# Reading mutations in a nanobody against acylphosphatase

A lysine stands out on one helix of the target, an acylphosphatase from Aerococcaceae, placing a positive charge beside a hydrophobic patch where helix meets strand. Every structure and outcome described here is computed rather than measured.

Target sequence: MTFQLIVSGRVQGVGYRYYVQSLADKYKIKGTVRNQSNGNVMIIAQTDYETLGQFISHLKIPQHRWMRIDNVNIEEIKLDKNYSDFRTIY

Starting nanobody (VHH): QVQLVESGGGLVQAGGSLRLSCAASRYNLFDSSMAWFRRAPGKEREFVAAIIWIEASTYYADSVKGRFTISRDHAKNTVSLQMNSLRPEDTAVYYCAINRNLFNVGREEEYVYWGQGTRVTVSA

In silico complex, binder last:
């Protein structure tokens, strides 16, 4: 299954993409994480429902006082691409 | 147009059990939390229990912890509240509600969709 996550808040320039990468590596999730021009972070996660729940439970927690997560929008999407790893897009 | 339909209320003797259900029609719950709130006669509405849908993480008011259990059925888009060891002070109208985020699950003001409520009466 493929999921698109849109994370809003104070999530750019605060180490958030590095944190998402580390979580994805830990849970062996494939996909990408990137900044969006509107200040959000977009994550593509190819994983199962249970692993996604574990991933969300961690990535919604701010790691320091300059990071703030206001919302995590989750949508299942269809994608003709299968990722072989998880990459941070700069 | 989400619709929340509660069921399972009724009259029960103290020490008894009831199971409430709430079905959410035409709504994707992946990024949502669902909760039960209650309003006793003459009192303000108060938080009872919540579940973060995707995580299945549960939260309880102190007054019901250990007696009530919230659960969800992903396939039926339904949340349930198993109420055991009921007391007269549990008498209230119970409301199901949806919060469209994964945060502040005990804060009533964060809930945007509400059911009509189901009455629970616990007699001595």
């Amino acid at each position: 299954m493929t999921f698109q996550l849109i994370v809003s808040g104070r999530v750019q320039g605060v180490g958030y993409r590095y944190y998402v990468q580390s979580l994805a590596d830990k849970y062996k999730i494939k996909g990408t994480v990137r900044n969006q021009s509107n200040g959000n972070v977009m994550i593509i996660a190819q994983t199962d429902y249970e692993t996604l729940g574990q991933f969300i439970s961690h990535l919604k927690i701010p790691q320091h006082r300059w990071m703030r997560i206001d919302n995590v929008n989750i949508e299942e999407i269809k994608l003709d691409k299968n990722y072989s790893d998880f990459r941070t897009i700069y | 147009q989400v619709q929340l339909v509660e069921s399972g209320g009724g009259l029960v003797q103290a020490g008894g059990s009831l199971r409430l259900s709430c079905a959410a029609s035409r709504y994707n719950l992946f990024d949502s939390s669902m909760a039960w709130f209650r309003r006793a006669p003459g009192k303000e509405r108060e938080f009872v229990a919540a579940i973060i849908w995707i995580e299945a993480s549960t939260y309880y008011a102190d007054s019901v912890k250990g007696r009530f259990t919230i659960s969800r059925d992903h396939a039926k888009n339904t949340v349930s509240l198993q109420m055991n060891s009921l007391r007269p002070e549990d008498t209230a109208v119970y409301y199901c509600a949806i919060n469209r985020n994964l945060f502040n699950v005990g804060r009533e003001e964060e809930y945007v969709y509400w059911g009509q409520g189901t009455r629970v009466t616990v007699s001595a």

Numbering runs sequentially along each chain. Initially, binder F30 and I54 cover the patch formed by target Y49, L52, I56 and I74, while binder E55, L102 and F103 meet the lysine, K60. Each candidate is compared with the parent sequence, the best design up to that point.

## Candidate 1

Is the F103→Q variant predicted to hold onto the target as well as before?

Result: Yes, about as well, and the parent sequence stays. In CDR3, F103 rests against target K60. Glutamine keeps that contact, hydrogen-bonds to the K60 backbone and reaches target I69 and D70. Losses elsewhere, including binder D31's hydrogen bond to target N73, may offset these gains.

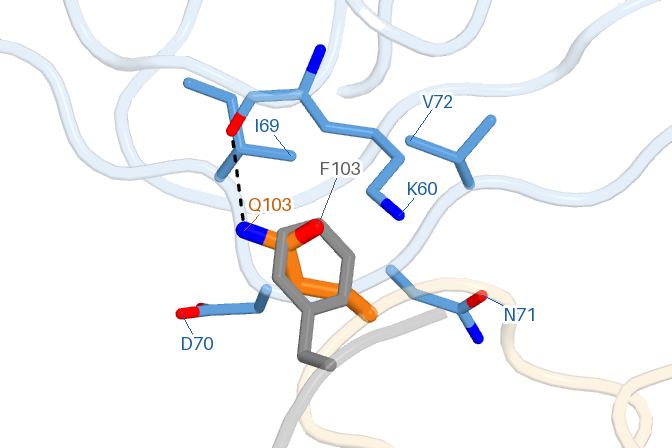
F103→Q near target K60, I69 and D70, with the old side chain gray, the new one orange and target residues blue. Dashes in these pictures mark polar contacts in a single prediction; some don't hold up in repeat predictions, and the text doesn't count them.

## Candidate 2

Does I54→K raise, lower or preserve predicted binding?

Result: It lowers it sharply. In CDR2, I54 sits against target Y49, L52 and I56. The lysine variant cannot be placed reliably, plausibly because burying a charge among these side chains is costly.

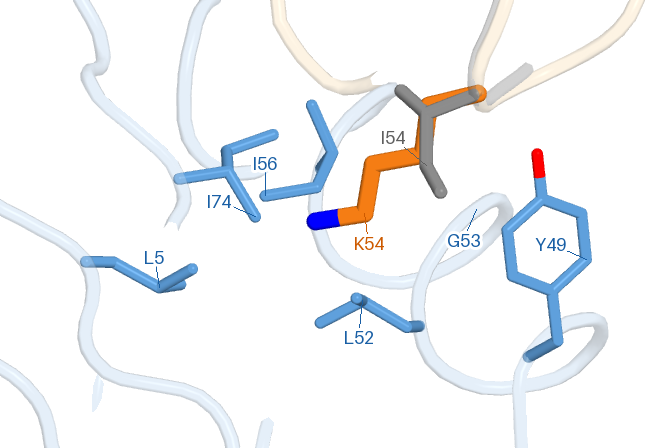
I54→K overlaid on the parent's pose, near target Y49, L52 and I56.

## Candidate 3

Does F103→I reduce the binder's predicted affinity?

Result: No, it leaves it about the same, and the parent sequence stays. Isoleucine touches target I69 and D70 as well as K60, but binder D31 loses its hydrogen bond to target N73. Gains and losses appear to balance.

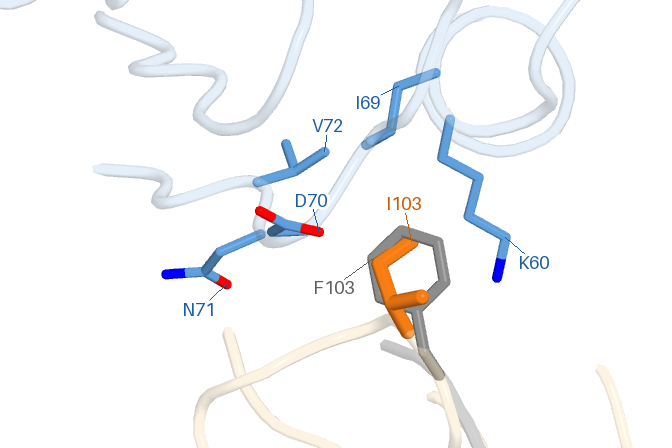
F103→I beside target K60, I69 and D70.

## Candidate 4

In the model, does the F30→L/L102→S variant still hold on as well?

Result: Yes, and even better, so it becomes the parent sequence. In CDR1, the smaller L30 retains phenylalanine's contacts with target Y49 and I74. In CDR3, S102 keeps the backbone hydrogen bond to target K60 and adds another, while binder D31 gains one to the target I74 backbone. Neither mutation can be credited alone.

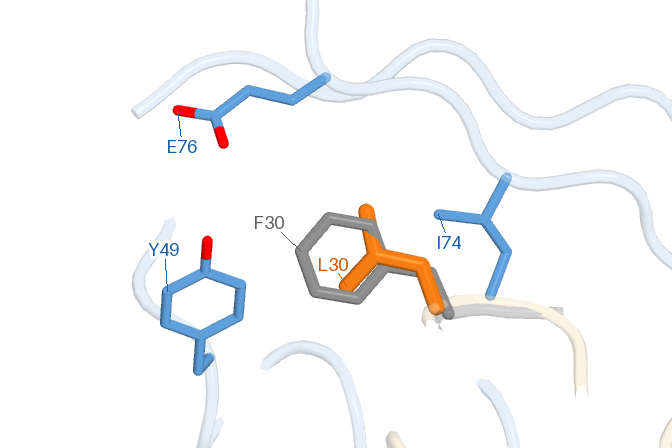
F30→L beside target Y49 and I74.

## Candidate 5

Does D31→Y/E55→Q raise, lower or preserve computed binding?

Result: It lowers it greatly. In the parent sequence, D31 in CDR1 hydrogen-bonds to target N73 and I74, and E55 in CDR2 forms a salt bridge with target K60. The variant has no dependable binding geometry. Added bulk, lost charge or both could be responsible.

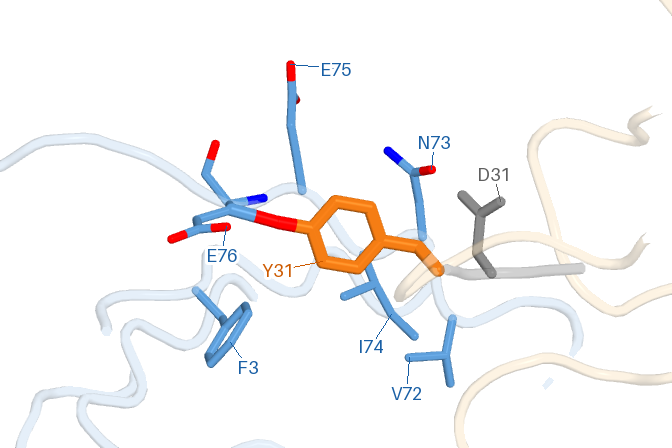
D31→Y near target N73 and I74.

## Candidate 6

Does I52→G reduce the expected affinity?

Result: Yes, severely, and the modelled placement becomes uncertain. Binder I52 only grazes target K60, so direct contact explains little. Its side chain may support CDR2 in a shape that flexible glycine cannot maintain.

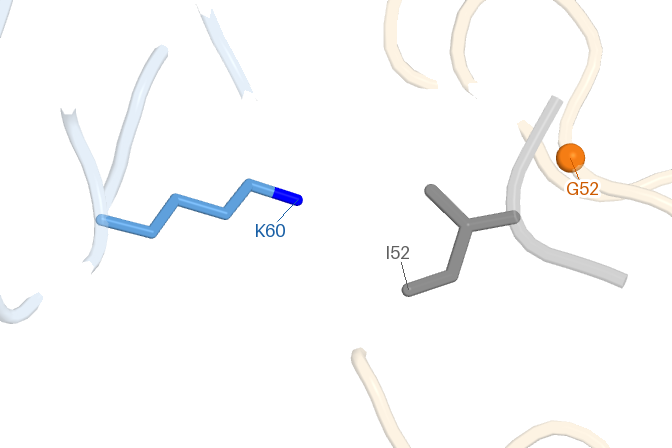
I52→G near target K60.

## Candidate 7

Is the I54→M variant expected to hold on as well as the parent sequence?

Result: No, far less well. Methionine still meets target Y49, L52 and I74 but loses I56. Hydrophobicity alone seems insufficient here, and isoleucine's compact, branched shape probably fits better.

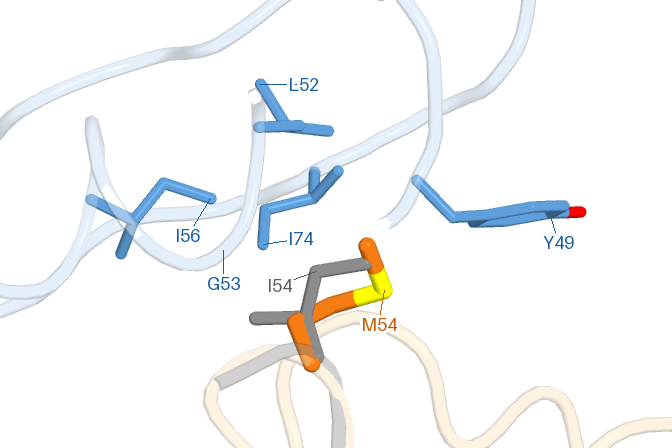
I54→M among target Y49, L52, I56 and I74.

## Candidate 8

Does I54→S raise, lower or preserve modelled binding?

Result: It lowers it steeply, leaving no trustworthy pose. Small, polar serine probably cannot replace isoleucine's packing against target Y49, L52, I56 and I74.

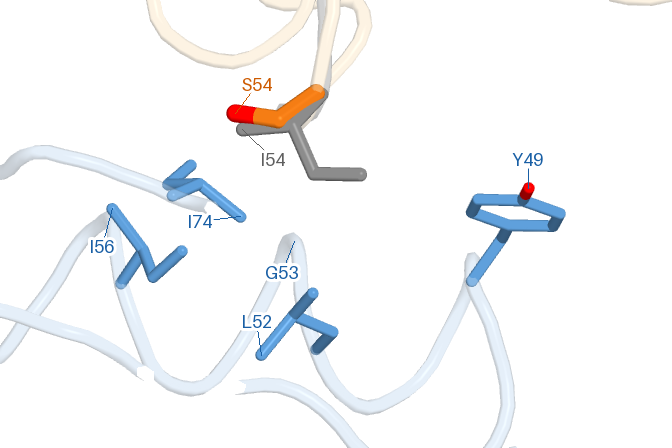
I54→S overlaid on the parent's pose, near target L52, I56 and I74.

## Candidate 9

Does D31→N/R100→K reduce predicted affinity?

Result: No, it raises it, and both mutations enter the parent sequence. Neutral N31 keeps aspartate's packing and backbone hydrogen bond with target I74 but loses its contacts with N73. Binder position 100, in CDR3, makes no lasting target contact as either residue. The contacts do not explain the gain or show which mutation supplies it.

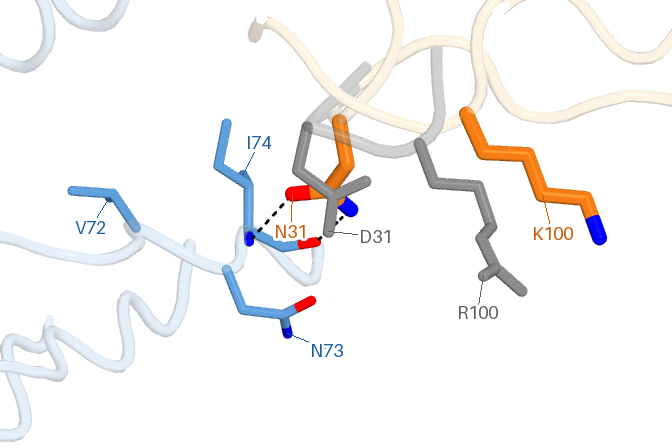
D31→N/R100→K, shown with target V72, N73 and I74.

## Candidate 10

Is the E55→D/F103→L variant predicted to keep as firm a hold?

Result: No, it holds on less well. The shorter D55 retains the salt bridge to target K60 and contact with S57, but stops packing against the lysine. L103 loses phenylalanine's faint contacts with target D70 and N71. Reduced reach at either position could matter.

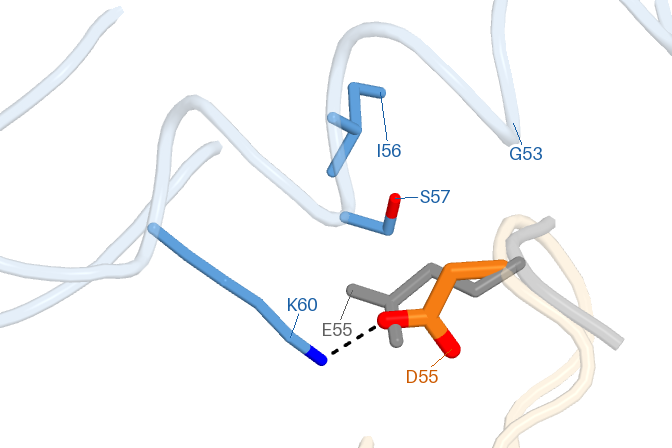
E55→D beside target S57 and K60.

## Candidate 11

Does I54→Y raise, lower or preserve predicted binding?

Result: It lowers it drastically, and no reliable pose emerges. Tyrosine's broad ring may be too large for the space isoleucine fills among target Y49, L52, I56 and I74.

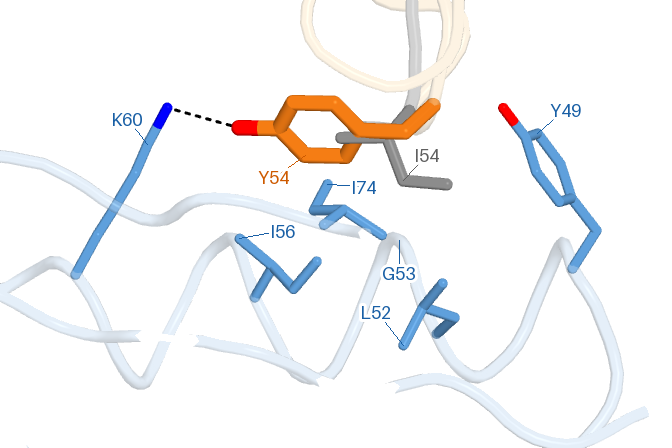
I54→Y near target Y49, L52, I56 and I74.

## Candidate 12

Does S102→L reduce computed affinity?

Result: No, it raises it, and the parent sequence takes back the starting leucine. Serine's hydrogen bond to target K60 gives way to a backbone one. Binder F103 regains contact with K60, and binder N31 with target N73, although binder E55 no longer packs against K60. Leucine may help by settling CDR3 into a better position.

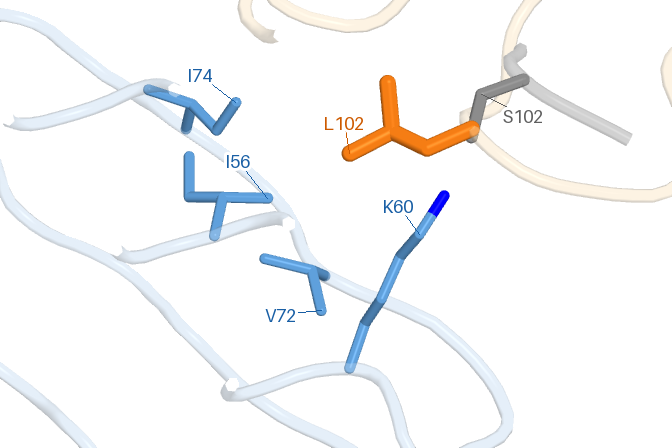
S102→L near target I56, K60 and V72.

## Candidate 13

In the model, does the N31→W/I54→W variant hold on as well as before?

Result: No, far less well, with no credible placement. In the parent sequence, N31 lies against target N73 and I74, and I54 fills the hydrophobic patch. Either tryptophan could crowd these close contacts.

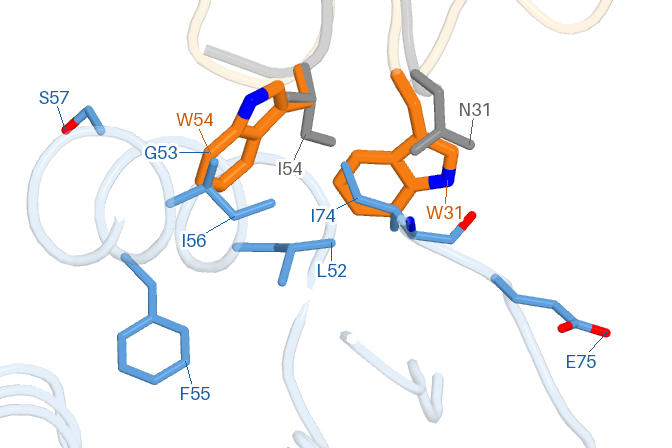
N31→W/I54→W overlaid on the parent's pose, near target L52, I56 and I74.

## Candidate 14

Does F103→N raise, lower or preserve expected binding?

Result: It lowers it greatly. Phenylalanine lies against target K60 and N71, whereas asparagine only brushes K60. Glutamine and isoleucine are tolerated in the starting sequence, so the problem may be a side chain that is both short and polar, though the parent sequences differ.

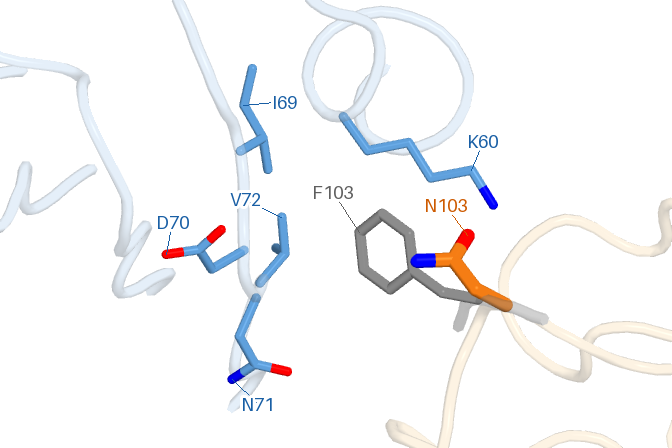
F103→N beside target K60 and N71.

## Candidate 15

Does L30→M/I54→G reduce modelled affinity?

Result: Yes, by a wide margin, and the pose is uncertain. Both original residues touch target Y49 and I74, and I54 also reaches L52 and I56. Stripping away the side chain at 54 is a plausible cause, but methionine's effect is not isolated.

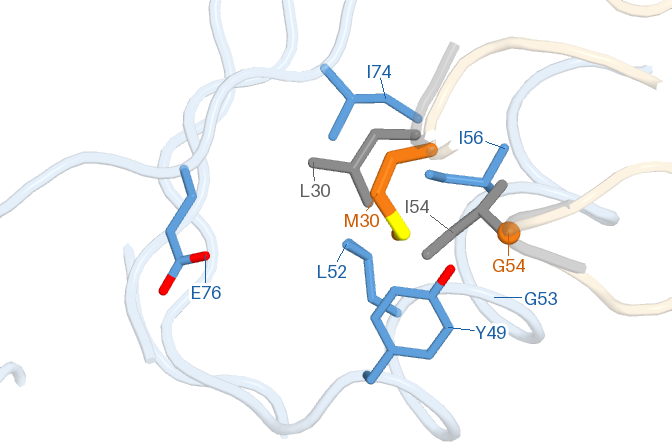
L30→M/I54→G overlaid on the parent's pose, near target Y49, I56 and I74.

## Candidate 16

Is the W53→F variant predicted to hold on as well as the parent sequence?

Result: No, less well. In CDR2, W53 has no consistent target contact, and phenylalanine merely skims target Y49. The contacts leave the loss unexplained, although tryptophan may brace the loop carrying binder I54.

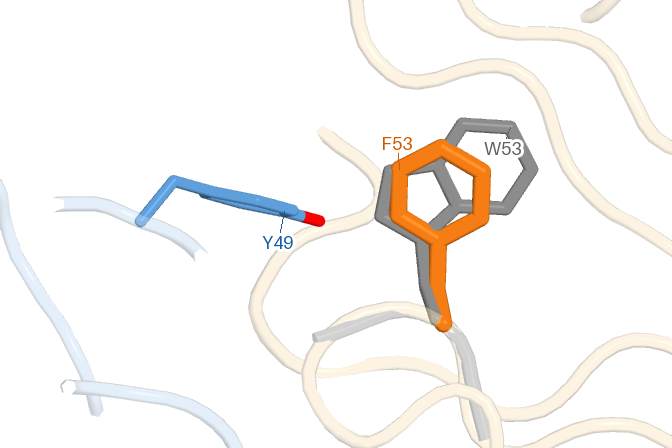
W53→F near target Y49.

## Candidate 17

Does L30→Y raise, lower or preserve computed binding?

Result: It lowers it. Tyrosine keeps leucine's contacts with target Y49 and I74, reaches target F3 and hydrogen-bonds to E76. Extra contacts need not mean a better fit, and accommodating the ring may cost more than they return.

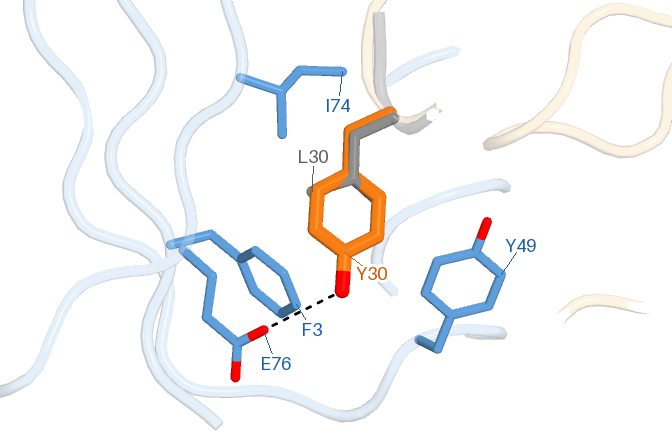
L30→Y among target F3, Y49, I74 and E76.

## Candidate 18

Does E55→H/F103→P reduce predicted affinity?

Result: Yes, sharply. H55 touches target G53 but loses S57 and the salt bridge to K60. P103 gives up target K60 and N71, and binder L102 loses its backbone hydrogen bond. Releasing the lysine from both loops probably explains the drop.

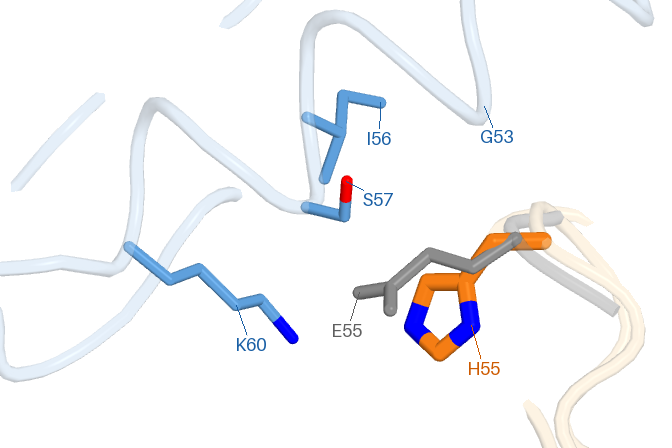
E55→H near target G53, S57 and K60.

## Candidate 19

Is the E55→S variant expected to hold on as well as before?

Result: No, less well. Serine trades contact with target S57 and the K60 salt bridge for contact with G53. Binder H74, in the framework, gains a hydrogen bond to target Y49, but this apparently does not replace the charge pair.

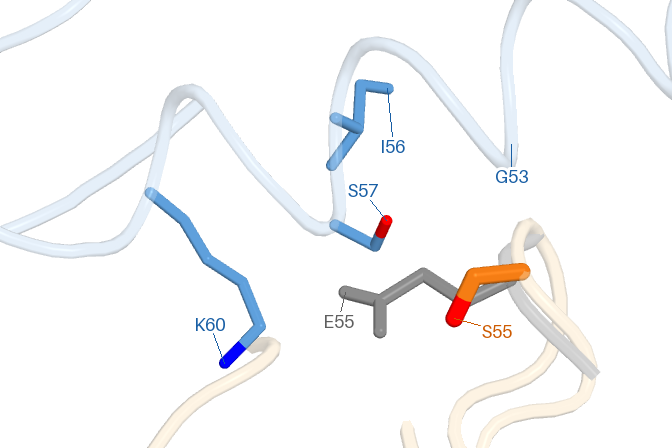
E55→S near target G53, S57 and K60.

## The final design and what the target wants

Candidate 12 is the best overall, with far better predicted binding than the start. It carries F30→L/D31→N/R100→K.

Final sequence: QVQLVESGGGLVQAGGSLRLSCAASRYNLLNSSMAWFRRAPGKEREFVAAIIWIEASTYYADSVKGRFTISRDHAKNTVSLQMNSLRPEDTAVYYCAINKNLFNVGREEEYVYWGQGTRVTVSA

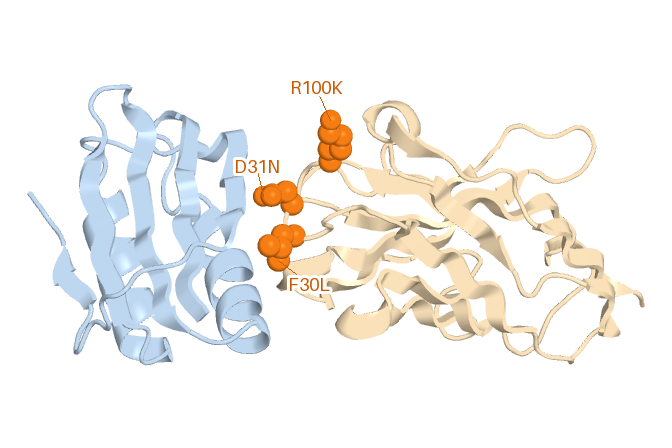
The final complex, with the target pale blue, the binder pale orange and side chains that differ from the start as orange spheres.

On the hydrophobic patch of target Y49, L52, I56 and I74, the predictions favor branched aliphatic side chains: isoleucine at binder position 54 and leucine at 30. Nearby, they favor a small hydrogen-bonding residue at binder 31 facing the target I74 backbone, although the gain with N31 is seen only alongside K100.

Around target K60, they favor binder E55 for the salt bridge, L102 with its backbone hydrogen bond, and a residue at 103 large enough to pack against the lysine, such as phenylalanine.

They argue against replacing binder I54, even with methionine, removing the charge at 55, or placing tyrosine at 30 or asparagine at 103. They also favor keeping binder I52 and W53, which hardly contact the target but may hold CDR2 in shape.